# Varying a minibinder against a LysR-type helix-turn-helix protein

The target is an HTH lysR-type domain-containing protein from Alphaproteobacteria.

Target sequence: MDTIWLEDFLALLDEGSFSRAAHKRAVSPSAFSRRIRALEDWVGVPLIERTTHSVRLTAAGPAPIAQVPMG

Starting binder sequence: SNMTPREREIAEITDKIELYEEALEFLGEIIEALRERIKQFKALAKKNPGKKAEALAEAAGDAGAVKFLVKAQKEIRKELPRLRRRLARLL

Modelled complex:
């Protein structure tokens, strides 16, 4: 899974487009989007914003990751 | 159109280099946050025996994510010189 996720993530950065990256990875755009979400769920933070035709990194940042139960 | 094919390729490679550089910084921030969270889970496991197994499982999951993100940074760092050389040939 992590090898597939790595190739998906790198393809997304390389293509700059969800549709072109999905095509390069030989999957439908919906299947590709689900795989990116699975990666983000595993990492625990959104990585990629898809608000337009272009690929952007999220503005949310890592702050929620650093929050664990005090104690 | 206002761009020749060559000018378009220059713009596309320039944008990609900028995205890759931004990604290296962004991934580094996530890695740092995950490493801090791993430390906190390990401390919780030592402090609270009732939560030890769960805390260590969480730390192991975070360690896996760190390994993935470090590997992503390595691949990006390998590609940047290729993109920069390609850009230089077009300029």
């Amino acid at each position: 899974m992590d090898t597939i996720w790595l190739e998906d993530f790198l393809a997304l950065l390389d293509e700059g487009s969800f549709s072109r990256a999905a095509h390069k990875r030989a999957v439908s755009p919906s299947a590709f989007s689900r795989r990116i979400r699975a990666l983000e769920d595993w990492v625990g933070v959104p990585l990629i914003e898809r608000t337009t035709h272009s690929v952007r990194l999220t503005a949310a940042g890592p702050a929620p990751i650093a929050q664990v139960p005090m104690g | 159109s206002n761009m020749t094919p060559r000018e378009r390729e220059i713009a596309e490679i320039t944008d990609k280099i900028e995205l890759y550089e931004e990604a290296l910084e962004f991934l580094g921030e996530i890695i740092e946050a995950l490493r801090e969270r791993i430390k906190q889970f390990k401390a919780l496991a030592k402090k609270n025996p009732g939560k030890k197994a769960e805390a260590l499982a969480e730390a192991a999951g975070d360690a896996g994510a760190v390994k993935f993100l470090v590997k992503a940074q390595k691949e990006i760092r390998k590609e940047l010189p290729r993109l920069r050389r390609r850009l230089a040939r077009l300029l």

All structures here are modeled, so read every effect on binding as a prediction rather than a measurement.

## The target's Leu13 and Trp42 patches

L19F, in the binder's first helix, is predicted to disfavor binding. Phe19 rests on the target's Leu13 and Leu57 just as leucine does, but binder Lys16 and Tyr20 stop packing on target Asp14, and Ala33 leaves target Pro62. The larger ring may nudge the helix out of place.

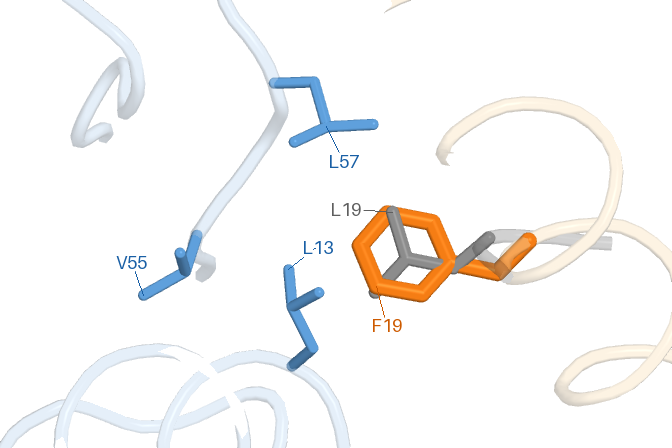
L19F beside target Leu13, Val55 and Leu57, with the old side chain gray, the new one orange and target residues blue. In every panel, a dashed line is a polar contact in that particular model; a bond that most other predictions lack is treated as absent in the text.

Should A65I be adopted in helix 2, the target is expected to be held more tightly. Alanine reaches only target Val43, whereas isoleucine also covers Trp42, probably filling spare room on a hydrophobic surface. Binder Phe26 gains a contact with target Gly61. This variant becomes the parent, the design that further mutations build on.

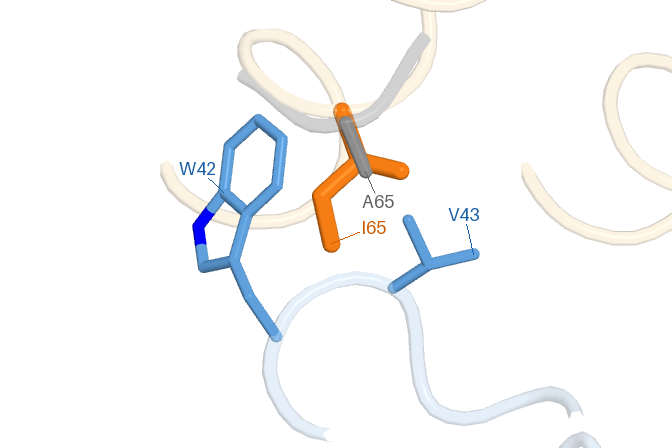
A65I beside target Trp42 and Val43.

## Helix 1 and its surroundings

Against this target, E29L+Q40H+E75S is predicted to be a far worse binder than the parent. In the parent, Glu29 lies against target Pro62, Gln40 packs on Val68 and hydrogen-bonds to its backbone, and Glu75 in helix 2 touches Leu10. The variant has no reliable bound structure, and no single mutation can be blamed.

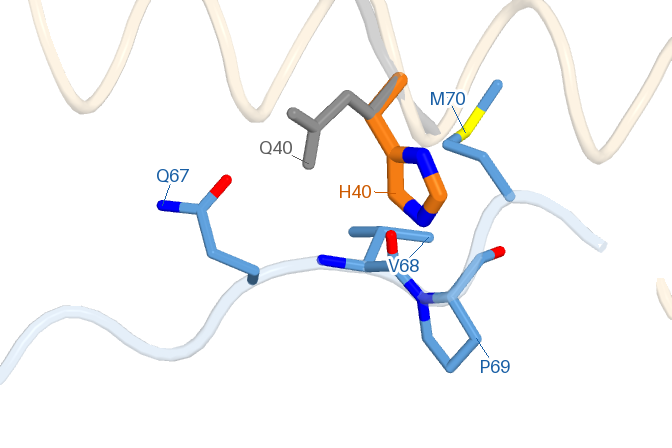
Q40H overlaid on the parent's pose, near target Gln67, Val68, Pro69 and Met70.

The Y20L variant is a much weaker binder in the model. Tyr20 spans target Leu13 and Asp14, while leucine keeps only Leu13. Binder Ile76 also loses Leu13, and binder Glu79 ends up near the like-charged Asp14. Tyrosine's long ring and polar tip seem suited to this boundary between oily and acidic surface.

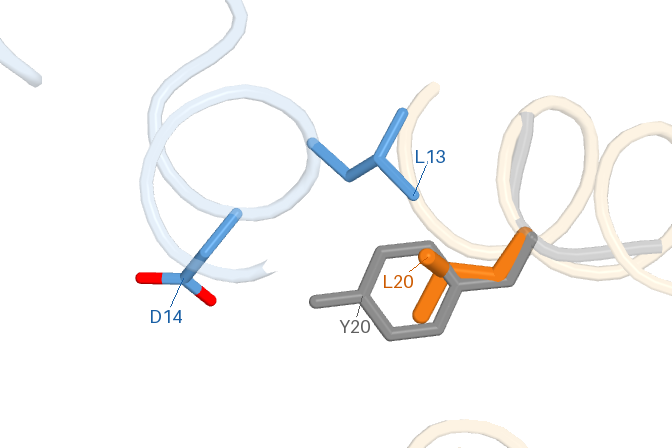
Y20L beside target Leu13 and Asp14.

L34Q has a neutral predicted influence on binding. Glutamine preserves the packing on target Ile65 and adds a hydrogen bond to the backbone of Val43. Binder Arg37 picks up target Ala66 as Phe26 loses Gly61. Gains and losses may cancel, and the parent keeps Leu34.

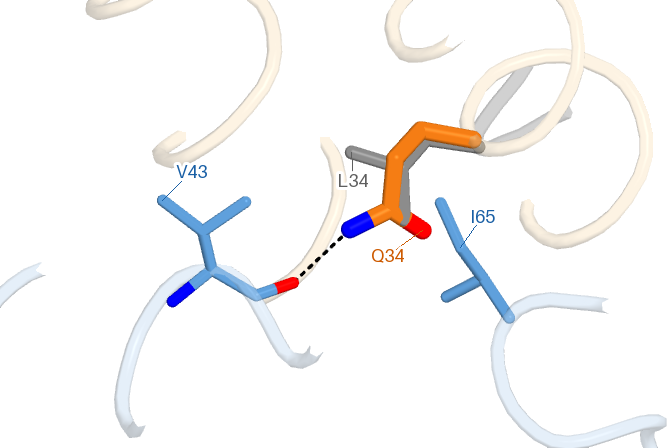
L34Q beside target Val43 and Ile65.

With E22Y, the modeled grip on the target becomes far weaker. Glu22 only grazes target Leu57, and the tyrosine variant settles into no dependable pose. So faint a contact does not explain the drop, though the ring may be too bulky here.

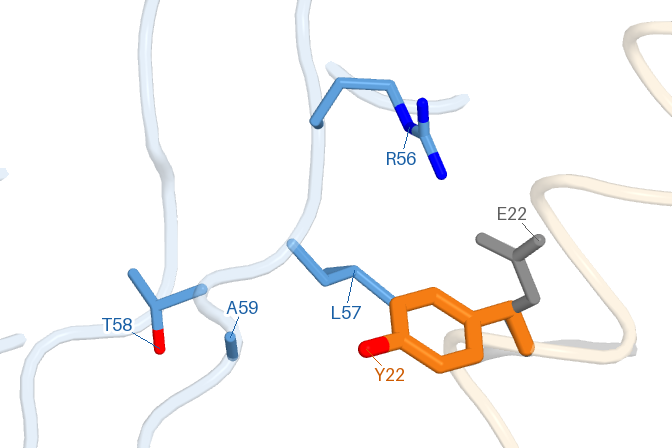
E22Y overlaid on the parent's pose, near target Arg56, Leu57, Thr58 and Ala59.

L19E is also computed to bind far worse than the parent. Leu19 sits on target Leu13, and with glutamate the complex can no longer be modeled with confidence. A likely cause is the cost of stripping water from a charged group to press it against a hydrophobic patch.

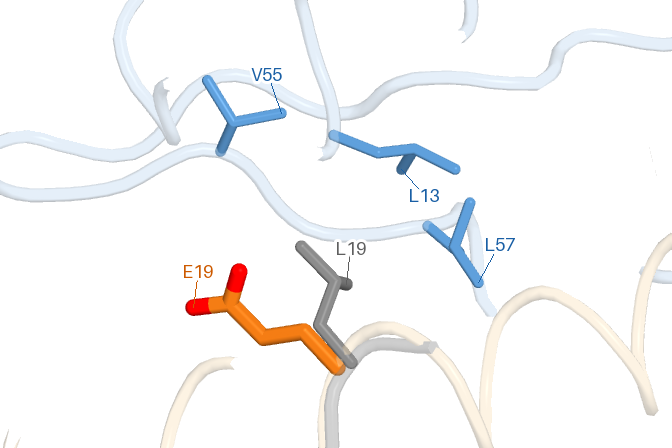
L19E overlaid on the parent's pose, near target Leu13, Val55 and Leu57.

The A33S variant is a stronger predicted binder than the parent. Ala33 touches target Pro62 and Ile65, and serine retains only Ile65. However, binder Phe26 now reaches target Thr58 and Pro62, and Ile30 also meets Pro62. The benefit may come from this resettling of the neighbors. Ser33 is carried forward.

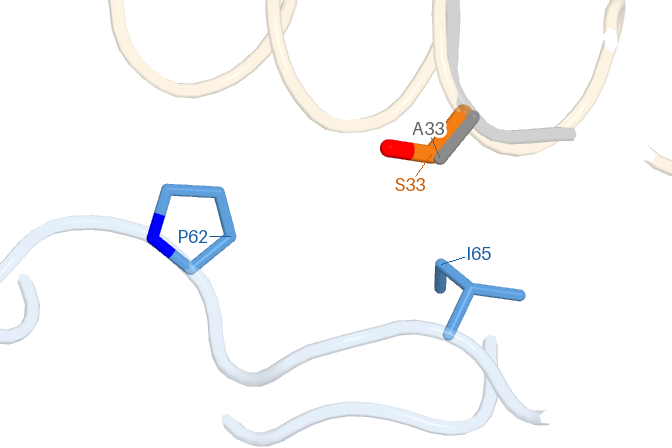
A33S beside target Pro62 and Ile65.

## Around the target's Asp14 and along helix 2

Together, L19F+S33A+E79R are predicted to favor binding. Phe19 keeps leucine's contacts with target Leu13 and Leu57, and the restored Ala33 only brushes Pro62 and Ile65. In helix 2, Glu79 has no steady partner, whereas Arg79 packs on target Leu10 and Asp14 and forms a salt bridge with Asp14.

Around that aspartate, binder Lys16 gives up its own salt bridge and Tyr20 trades packing for a hydrogen bond. Binder Glu22 gains target Leu57, while Phe26 loses Thr58. The charge reversal is a plausible source of the gain, but this variant cannot separate the three mutations. All three enter the parent.

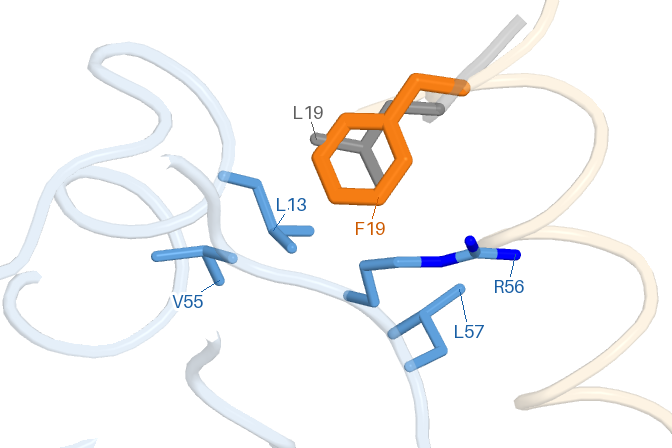
L19F, one of the combined mutations, beside target Leu13, Val55, Arg56 and Leu57.

If G64D is introduced, the target should be held about equally tightly in the model. Glycine and aspartate both barely reach target Trp42, which suggests that this helix 2 position is peripheral. Gly64 stays.

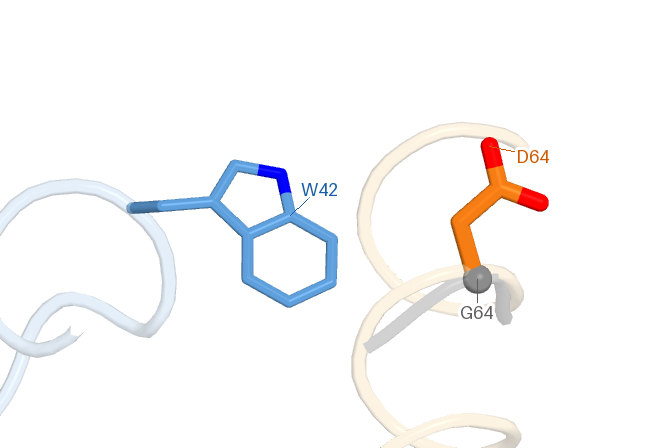
G64D beside target Trp42.

A72L is predicted to be about as good a binder as the parent. Leucine turns alanine's faint contacts with target Leu6, Phe9 and Leu10 into real packing, and binder Phe19, Ala23 and Glu75 gain contacts too. Yet Leu27 loses target Phe9, and Arg79 no longer packs on Asp14. The added bulk seems to redistribute the packing, and Ala72 is retained.

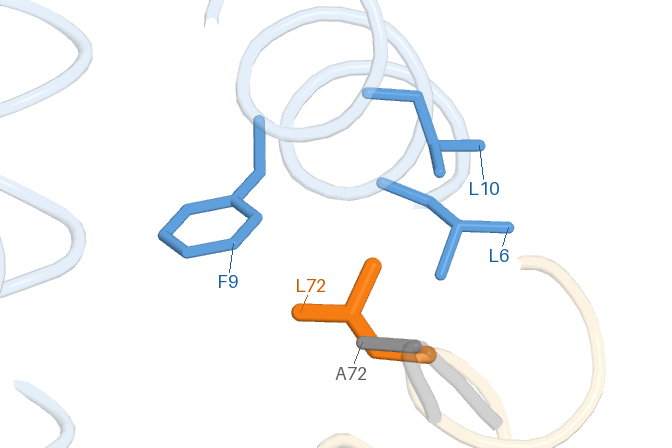
A72L beside target Leu6, Phe9 and Leu10.

The E22D+I65L+R79E variant is far weaker in predicted binding and yields no trustworthy pose. It shortens the side chain on target Leu57, reshapes the one on Trp42 and Val43, and replaces Asp14's salt-bridge partner with an acid. Charge repulsion may contribute, but the individual effects are unresolved.

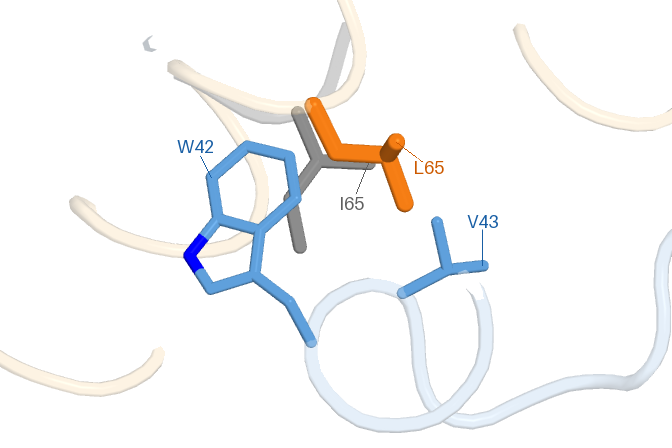
I65L overlaid on the parent's pose, near target Trp42 and Val43.

## The target's Ile65–Met70 loop and the helical face

L34I leaves predicted binding essentially unchanged and is not kept. Isoleucine packs on target Ile65 as leucine does, and binder Ala23 gains a contact with target Leu57. Along with L34Q, this suggests that position 34 accepts varied medium-sized side chains.

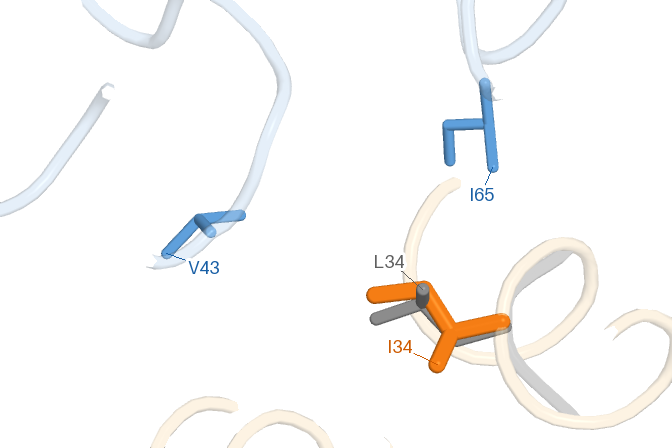
L34I beside target Val43 and Ile65.

Should R79Q be adopted, the target is expected to be held more weakly. Glutamine makes no lasting contact, so the packing on target Leu10 and Asp14 disappears along with the salt bridge. Binder Lys16 resumes its bridge to Asp14 and Tyr20 packs there again, apparently without making up the loss. This single mutation supports a role for arginine's reach and positive charge.

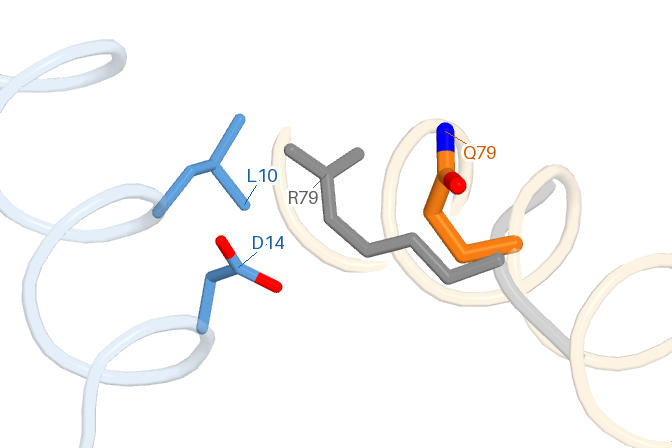
R79Q beside target Leu10 and Asp14.

R37M, in helix 1, makes a worse predicted binder than the parent. Arg37 lies along target Ile65 and Val68 and hydrogen-bonds to the backbone of Ala66. Methionine packs on Ile65 and Ala66 but loses Val68 and cannot donate that bond. Binder Phe19 and Ala23 gain contacts, while Glu22, Phe26 and Arg79 each lose one. Arginine's polar tip probably helps secure the loop.

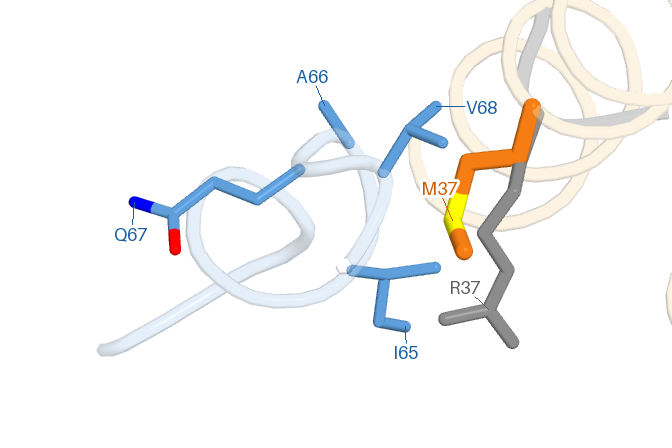
R37M beside target Ile65, Ala66, Gln67 and Val68.

The K16Y+F68S+E75L variant is computed to bind far more weakly, with no confidently placed complex. In the parent, Lys16 hydrogen-bonds to the backbone of target Leu13 and Asp14, Phe68 nests among Trp5, Leu6, Leu39 and Trp42, and Glu75 touches Leu10. A small polar serine would leave that hydrophobic cluster unfilled, although the other two mutations may matter as well.

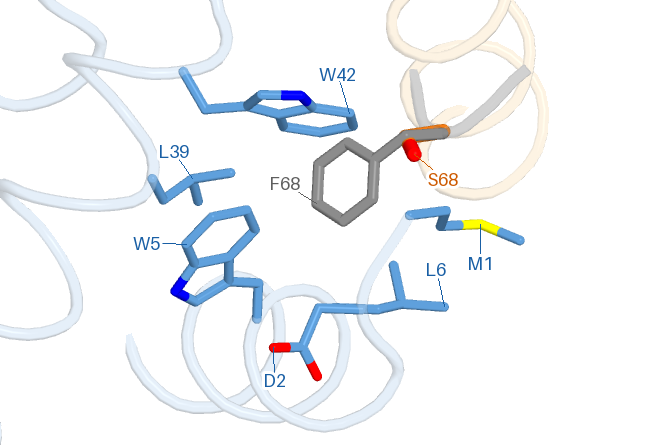
F68S overlaid on the parent's pose, near target Met1, Asp2, Trp5, Leu6, Leu39 and Trp42.

L44K, in helix 1, is predicted to have a neutral effect on binding. Lysine keeps leucine's contact with target Val68, adds Met70 and hydrogen-bonds to the backbone of Pro69. Such contacts may be worth little at an exposed edge where water competes. Leu44 remains.

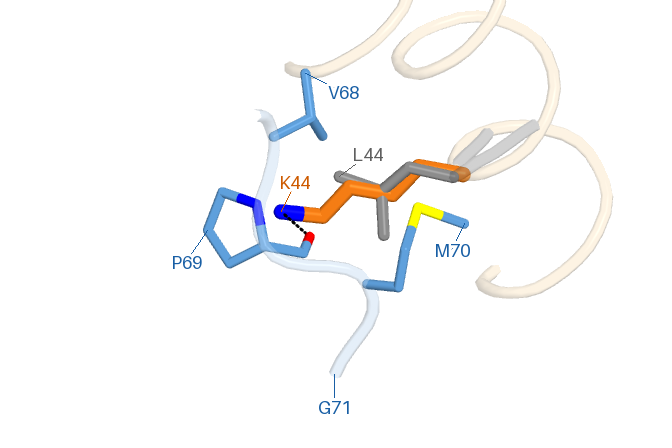
L44K beside target Val68, Pro69, Met70 and Gly71.

## The interface as a whole

The best design carries L19F+A65I+E79R, with position 33 back to alanine. Its interface is modeled with confidence, and it is predicted to bind far better than the starting binder.

Final binder sequence: SNMTPREREIAEITDKIEFYEEALEFLGEIIEALRERIKQFKALAKKNPGKKAEALAEAAGDAGIVKFLVKAQKEIRKRLPRLRRRLARLL

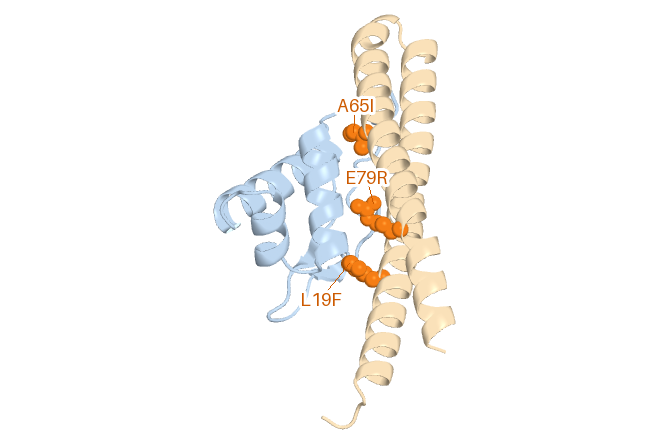
The final complex, with the target pale blue, the binder pale orange and the side chains that differ from the start as orange spheres.

The predictions favor a broad hydrophobic core. Binder Ile65 covers target Trp42 and Val43, beside Phe68 in the tryptophan-lined cluster. Position 19 needs a hydrophobic side chain on target Leu13 and Leu57, although phenylalanine is disfavored when introduced alone. Binder Phe26, Leu27, Ile30 and Ile76 complete this surface but are untested by mutation.

At the rim, the models favor long side chains with polar tips: Tyr20 and Arg79 at target Asp14, and Arg37 against the loop backbone at target Ala66. Binder positions 34, 44, 64 and 72 tolerate the replacements tried without a predicted gain, so extra contacts alone are a poor guide. The predictions argue against an acid at 19, tyrosine at 22, leucine at 20, and removing the positive charge at 37 or 79.